The target was glucosyl-3-phosphoglycerate synthase from Bacillota.

Target sequence: MISVIVPAFNEGKNIGRVLSVLEKIDIIDEIIVVNDGSTDDTKEQALKYNVKVFDLEENSGKGKALKAGIENSKGDIIVMLDADLIGLTEKHFLSLVNPVLKDEADMTIGIFAGGRKFTDFAQKVAPFLSGQRAIKRKFLENIQEMEMSRFGVEIALNRHAIKNNLRIVNVPLENMTHVMKEEKLGFFRGFYARLRMYFDIIKMWV

Starting minibinder sequence: SELERLFKEFEEVMKEPFSKEVIEKEYKILKKLYKLIVELAKKYGIPIDDELKEMAKMSAEIYEELKAQ

Predicted structure:
């Protein structure tokens, strides 16, 4: 049984692009959108699709949104996807879920691939920050670790996976990306977001 | 920590109306953050990618252009 969790905060312009693909994928048993206190039409846009919408009254952060989605889901396999993906296809979804479904991995991490050059260094760091993951529910025990991690759920998941020696597989997501947050924040604010990302990675190491 | 203080300080400056003063404040904080993050990453063997280095260069260029006006 496969549950897809889509945390969303002010993604009304983007979420329909993701949900329109997901609702057509037959192996998905439920799609849960966690509306994390959005102030735009995110909920209204999500409700146009065959999905469950769970509201948090105020913006509580991605970690709490994901925890709420997991707690309100029934699947043995949890798939986490961002609300602002561009170019998502069923093939991408199957690439992400199939290794877990076939018990060839305990967790998969989707890595955006194609188009732009990445340094070897970026390739080593990008898996820690991907929001596109499939994981067996049983490895999400002690969700408190994710909620208590104010520096990012992705880093908390990586630490948990490493600590428990999970079989992790990186999955290339060809010709897929998300809305560039750096563009929306302006140049300085994009740089800030990138520095914050490195800090979160470093804190996971310590 | 110093890093957490600087991140919080930046977030407060982001709330201020646009001005030359705000741009100077943002850059000064980013410069400190970059230096500390690079030092910490080096200490723990975490590589810094070329994209971050280019963002640091570009932010310095933006600031110098602002000062020249």
């Amino acid at each position: 049984m496969i549950s897809v969790i889509v945390p969303a905060f002010n993604e009304g312009k983007n979420i329909g692009r993701v949900l329109s693909v997901l609702e057509k994928i037959d192996i998905i048993d439920e799609i849960i959108v966690v509306n994390d206190g959005s102030t735009d039409d995110t909920k209204e846009q999500a409700l146009k699709y065959n999905v469950k919408v769970f509201d948090l009254e105020e913006n509580s952060g991605k970690g709490k949104a994901l925890k709420a989605g997991i707690e309100n889901s029934k699947g043995d396999i949890i798939v986490m996807l961002d609300a602002d993906l561009i170019g998502l296809t069923e093939k991408h979804f199957l690439s992400l879920v199939n290794p877990v479904l076939k018990d060839e991995a305990d967790m998969t991490i989707g890595i955006f691939a194609g188009g732009r050059k990445f340094t070897d260094f970026a390739q080593k760091v990008a898996p820690f920050l991907s929001g596109q993951r499939a994981i067996k529910r049983k490895f999400l025990e002690n969700i408190q670790e994710m909620e208590m991690s104010r520096f990012g759920v992705e880093i908390a998941l990586n630490r948990h996976a490493i600590k428990n020696n999970l079989r992790i597989v990186n999955v290339p997501l060809e010709n897929m990306t998300h809305v560039m947050k750096e563009e929306k924040l302006g140049f300085f604010r994009g740089f800030y977001a990138r520095l914050r990302m490195y800090f979160d990675i470093i804190k996971m190491w310590v | 920590s110093e890093l957490e203080r600087l991140f919080k300080e930046f977030e407060e400056v982001m709330k201020e109306p646009f001005s030359k003063e705000v741009i100077e404040k943002e850059y000064k904080i980013l410069k400190k953050l970059y230096k500390l993050i690079v030092e910490l990453a080096k200490k723990y063997g975490i590589p810094i990618d070329d994209e971050l280095k280019e963002m640091a260069k570009m932010s310095a260029e933006i600031y110098e252009e602002l000062k020249a006006q």

All structures and binding outcomes described here were computed predictions, not measurements.

## Mutant 1

The predicted binding call for E11W+L33E+Y44R was no change. The binder's E11 had hydrogen-bonded to target Y192, and its L33 had rested against the same residue; both replacements only grazed it. Binder Y44 had lain against target I202, W205 and V206, whereas R44 kept I202 and formed hydrogen bonds involving the backbone there. Those bonds may have offset the looser fit around Y192. The starting design remained the incumbent, the best design so far and the parent of the next mutant.

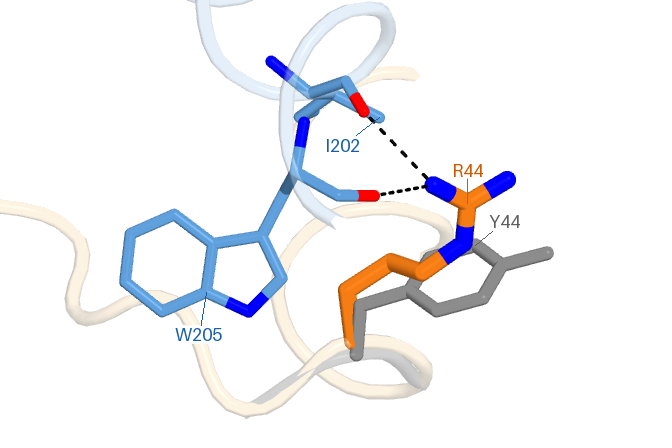
Y44R beside target I202 and W205, with the old binder laid onto the new pose, the old side chain gray, the new one orange and target residues blue. These views use one predicted model apiece and draw its polar contacts as dashes; the text counts only contacts that most of the models share.

## Mutant 2

M58R+L66A: no change in predicted binding. On the binder's third helix, R58 leaned on target F187 as methionine had, plausibly because arginine has a long nonpolar stem beneath its charged tip. Binder position 66 had no steady partner as either leucine or alanine, so shortening it removed little from this interface. Neither substitution was carried forward.

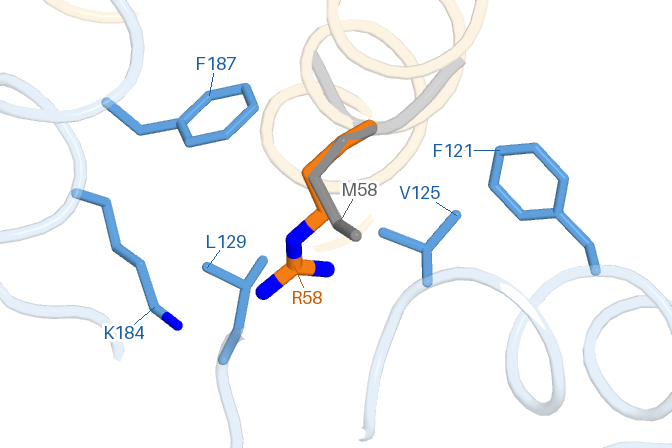
M58R near target F121, V125, L129, K184 and F187, with the old binder laid onto the new pose.

## Mutant 3

In simulations of the complex, the L33A+I62W mutant bound about as favorably as the incumbent. Binder W62 kept isoleucine's contacts with target F187 and F188 and also reached K184, hydrogen-bonding to its backbone. Meanwhile, the small A33 lost target Y192, and binder I23 came away from F188. The added and lost contacts may have balanced, and the incumbent stayed.

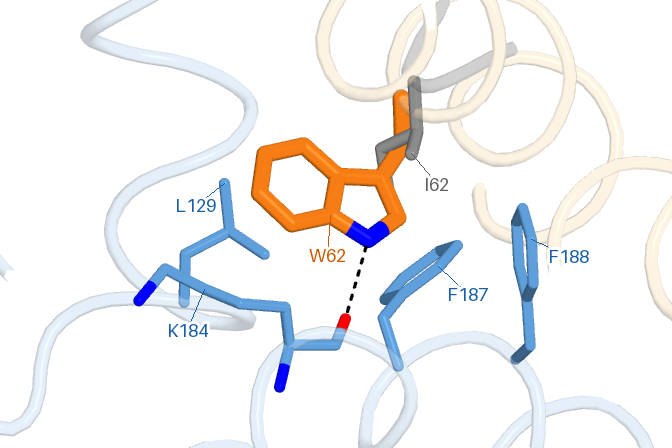
I62W among target L129, K184, F187 and F188, with the old binder laid onto the new pose.

## Mutant 4

Modeled next was I23Y+M58R, which appeared to leave binding unaffected. Binder Y23 met target F188 as isoleucine had, and R58 again took over methionine's contact with target F187. Each new side chain thus kept the old partner, suggesting that these positions could accept more than one kind of carbon-rich surface. The starting design was retained.

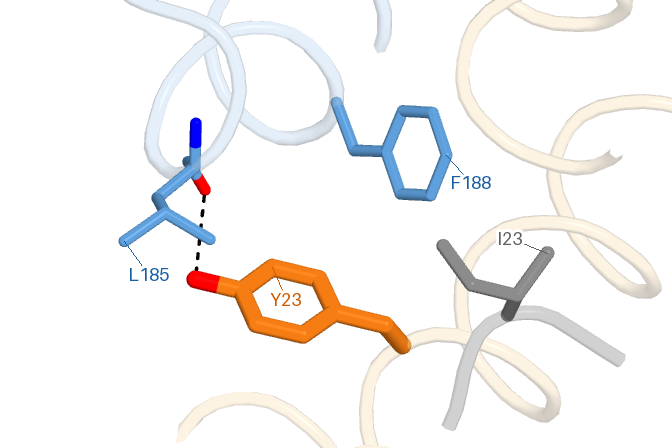
I23Y beside target L185 and F188.

## Mutant 5

For E26L+K57A+S59A, the computed binding call was a gain. Binder position 26 traded a salt bridge with target R189 for nonpolar contact with F188. A57 brushed target F121 and V125, where lysine had found no steady partner, and A59 kept only F191 of serine's neighbors F187, F188 and F191.

The binder also shifted on the target, bringing its F10 against F188 and its F18 against E182 and L185. Replacing polar side chains may have let it settle better on this largely hydrophobic surface, although no single substitution could be credited. All three were carried forward in the new incumbent.

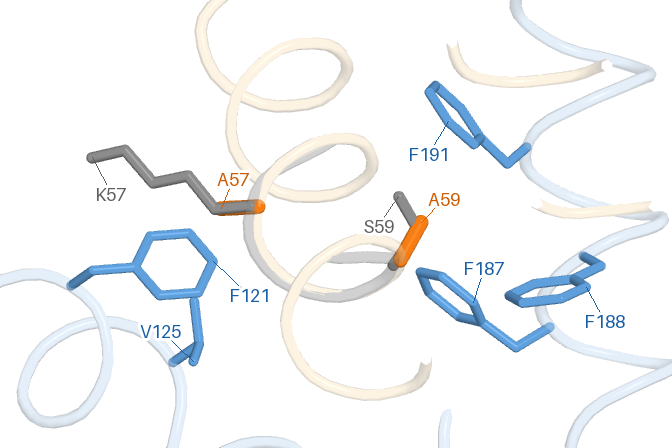
S59A and K57A with target F121, V125, F187, F188 and F191, the old binder laid onto the new pose.

## Mutant 6

F7M+I23R: a worse binder, by prediction. The ring of binder F7 had spanned target Y192, L195, R196 and F199, and methionine kept only Y192 and F199. Binder I23 had fitted against target L185 and F188, while arginine merely skimmed F188. Both substitutions thinned the hydrophobic coverage, a likely cost that a new salt bridge from binder E11 to target R196 did not repay. The incumbent stood.

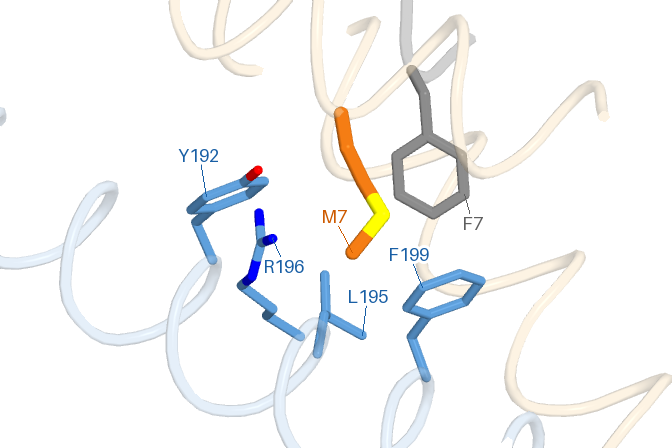
F7M against target Y192, L195, R196 and F199.

## Mutant 7

The simulated L33I+E61I mutant bound about as favorably as the incumbent. Binder I33 made firmer contact with target L195 than leucine had. In the shifted pose, binder E61 had formed a salt bridge with target R116 while touching V125 and L129; isoleucine gave up the bridge and added A126. Exchanging a charge pair for more nonpolar contact may have been an even trade, and neither substitution was kept.

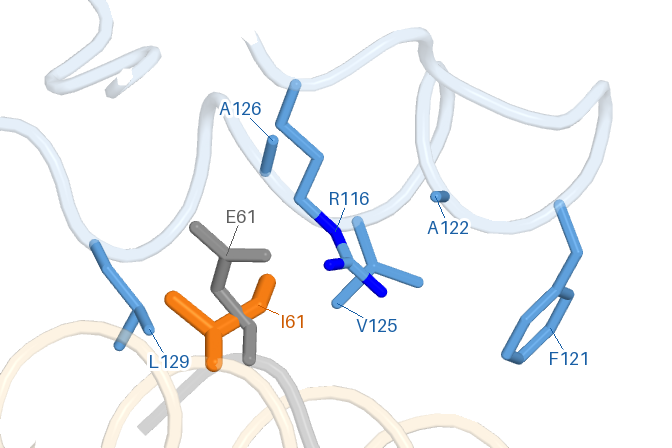
E61I among target R116, F121, A122, V125, A126 and L129.

## Mutant 8

When F10I+A56W+Q69I was modeled, it appeared to impair binding. The mutant could not be placed reliably on the target, leaving only the old contacts as clues. Binder F10 had touched target F188 and Y192, A56 had sat against F191, and Q69 had met T177. Tryptophan may have been too bulky for a space that suited alanine, or isoleucine too short to replace the ring. The incumbent was unchanged.

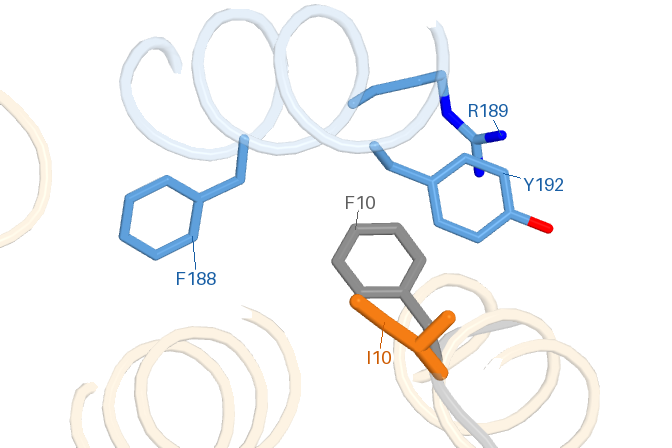
F10I near target F188, R189 and Y192, with the mutant laid onto the earlier design's pose.

## Mutant 9

The predicted call for I37S+L40I+A41H was a loss of binding. On the binder's second helix, I37 had nestled among target L195, Y198 and F199, with L40 on I202 and A41 just reaching it. No dependable pose emerged for the mutant. A small, polar serine would fill that hydrophobic site poorly, and histidine might crowd I202, but the effects were not separated. The substitutions were dropped.

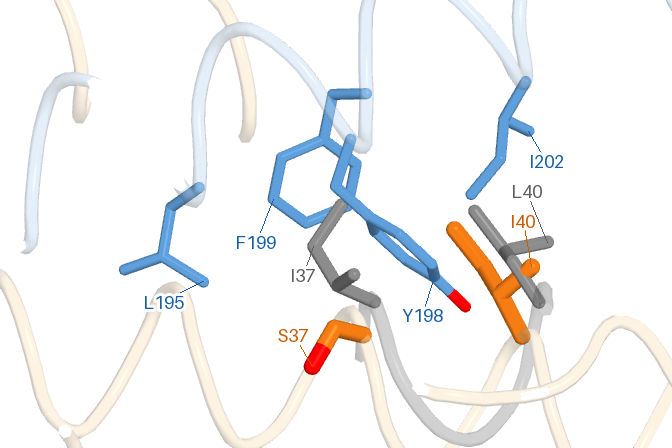
I37S and L40I beside target L195, Y198, F199 and I202.

## Mutant 10

A59V+E64K: no change in computed binding. Binder V59 reached target F187 and F188 as well as F191, but binder Y27 lost F188 and M55 lost F187. The larger side chain therefore seemed to redistribute contact more than add it. Binder K64 lost glutamate's contact with target R116, as might be expected of two positive side chains. The incumbent stayed.

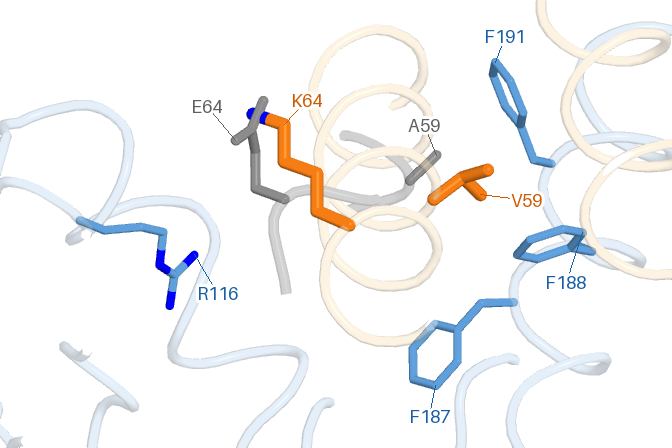
A59V and E64K with target R116, F187, F188 and F191.

## Mutant 11

In simulations, the D50M+E54V+E61I mutant bound more favorably than the incumbent. The binder's acidic D50 and E54 had made little or no contact, whereas M50 and V54 both lay against target F121. I61 again surrendered the salt bridge with target R116, this time covering F118, V125, A126 and L129. Binder K53 and A57 also gained contacts, with target F121 and A122 respectively.

The third helix now offered a nonpolar stripe to a nonpolar patch. Because E61I had brought no predicted gain alongside L33I, the substitutions at 50 and 54 probably mattered, alone or together with it. This mutant became the incumbent.

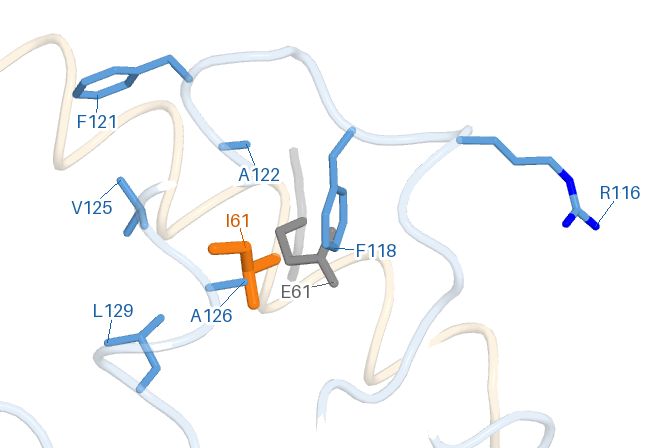
E61I among target R116, F118, F121, A122, V125, A126 and L129.

## Mutant 12

L30Y+I61W+I62Y: a far worse binder in the prediction, with no trustworthy pose. All three original side chains had been well surrounded: binder L30 by target F188, F191 and Y192, I61 by the patch around V125, and I62 by M180, K184, F187 and F188. Large aromatic rings probably overfilled these sites. However, position 62 had accepted tryptophan in the starting design, so bulk there was not necessarily the cause. Nothing was carried forward.

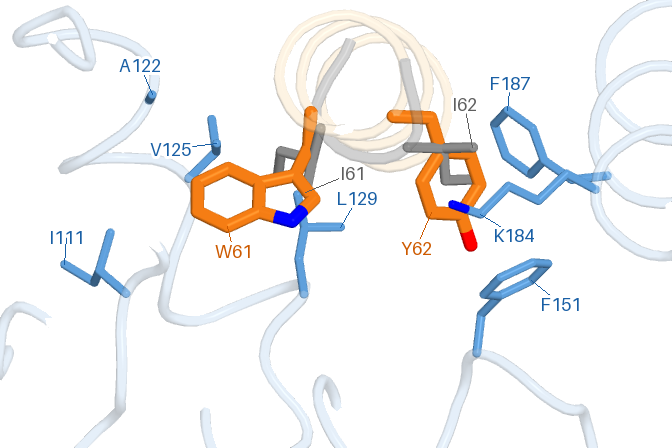
I61W and I62Y with target I111, A122, V125, L129, F151, K184 and F187.

## Mutant 13

The modeled binding call for E4A+L26R+I61L was a loss. Binder A4 no longer reached target F199. R26 kept target F188 and hydrogen-bonded to the backbone of L185, but brought its positive charge close to R189. L61 held target F118 and A126 while losing V125 and L129, a reminder that leucine and isoleucine share a size but differ in shape. Repulsion and lost packing could both have contributed, and the incumbent remained.

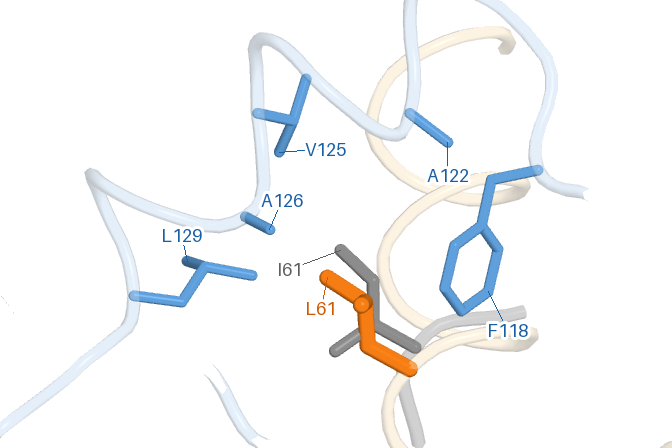
I61L beside target F118, A122, V125, A126 and L129.

## Mutant 14

The model of F10K+E11W suggested severely impaired binding and gave no reliable placement. Binder F10 had rested on target F188, R189 and Y192, and E11 had hydrogen-bonded to Y192. Lysine would remove an aromatic surface and put a positive charge near R189. Since E11W had been tolerated in the first mutant, F10K was the likelier cause, though the background and accompanying substitutions differed. The incumbent was retained.

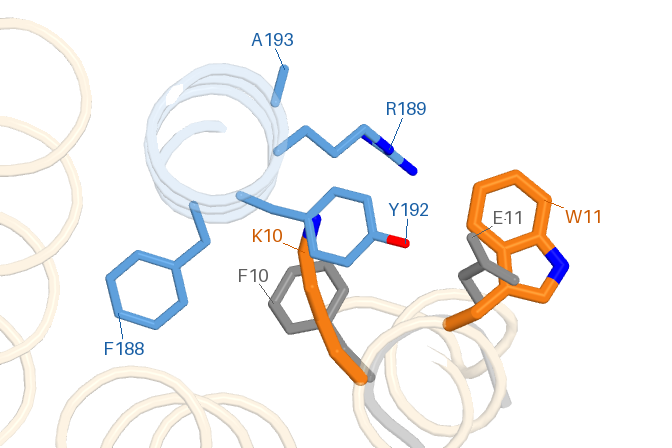
E11W and F10K near target F188, R189, Y192 and A193, with the mutant laid onto the earlier design's pose.

## Mutant 15

In the simulated complex, I46Q+I61T bound far less favorably than the incumbent. The binder's loop residue I46 had lain against target Y198, I202 and W205, but glutamine made only glancing contacts in that area. T61 likewise just brushed target F118, A122 and A126, losing V125 and L129. Polar side chains had apparently loosened two separate hydrophobic contacts at once, and both substitutions were discarded.

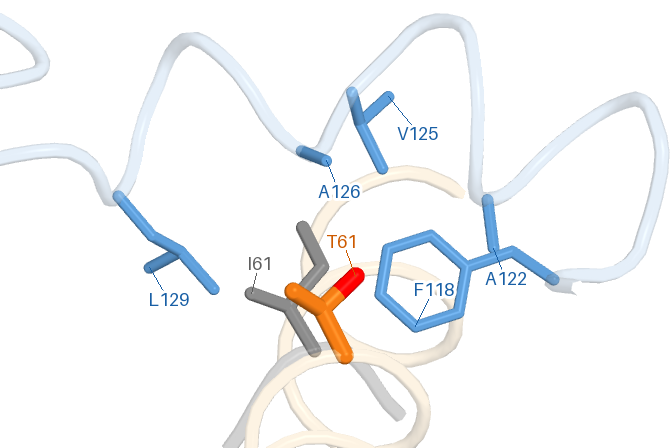
I61T beside target F118, A122, V125, A126 and L129.

## Mutant 16

Modeled here was L33I+L66A, and it appeared to enhance binding. Both binder positions kept their target partners, L195 for 33 and M180 for 66. Nearby, binder I23 moved from target L185 to M180 and K184, and Q69 left T177 and hydrogen-bonded to the backbone of M180. The smaller alanine may have allowed this adjustment, but the contacts did not clearly explain the gain. Each substitution had appeared earlier in a neutral mutant, so context probably mattered. Both were kept.

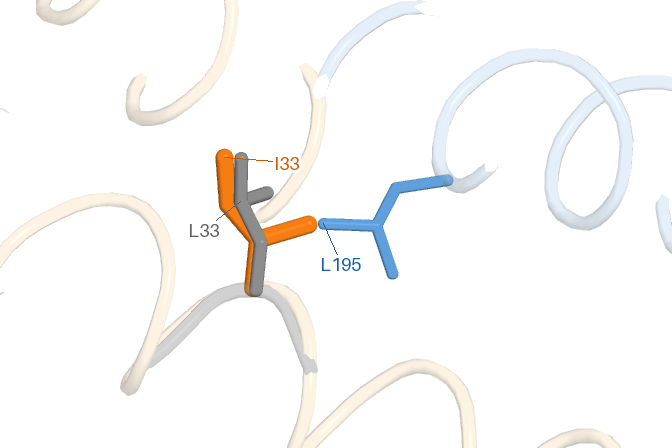
L33I beside target L195.

## The resulting design

Mutant 16 was the best design overall and was predicted to bind far better than the start. It carried E26L+L33I+D50M+E54V+K57A+S59A+E61I+L66A.

Final sequence: SELERLFKEFEEVMKEPFSKEVIEKLYKILKKIYKLIVELAKKYGIPIDMELKVMAAMAAIIYEEAKAQ

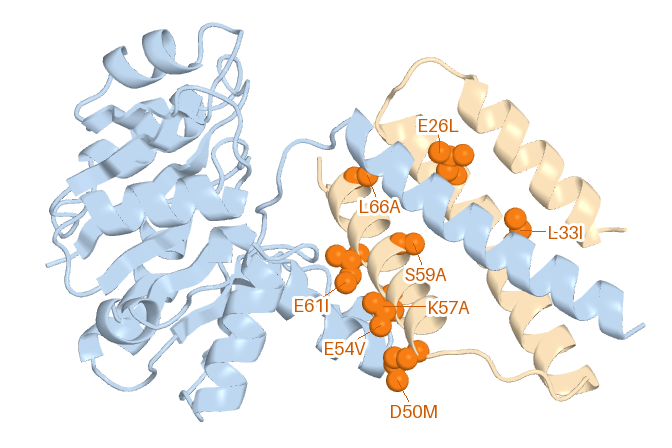
The whole final complex, with the target pale blue, the binder pale orange and the side chains that differ from the start as orange spheres.

## What the predictions favored

The predictions favored broad hydrophobic coverage of the target's helical surface from F187 to W205. On the binder, this came from aromatic F7 and F10 and aliphatic L26, L30, I37, I46, L52 and I62, with small alanines at 56 and 59 facing target F191. Polar contacts accompanied this core: binder D49 and E51 paired with target R194, and E11 hydrogen-bonded to Y192. Positions 49, 51 and 52 were never varied, so their value was inferred from contacts alone.

The predictions also favored extending the binder's third helix's nonpolar face over the target patch from F118 to L129. Methionine at 50, valine at 54, alanine at 57 and isoleucine at 61 served there, in place of charged residues. Binder positions 33 and 58 appeared more forgiving.

Since substitutions always came in groups, the warnings were patterns more than single-residue rules. The models disfavored mutants that removed the rings at binder positions 7 or 10, put polar residues at 37 or 46, replaced I61 with leucine, threonine or tryptophan, added large rings at 30 or 56, or brought positive charge near target R189. They favored nonpolar side chains sized to the space available.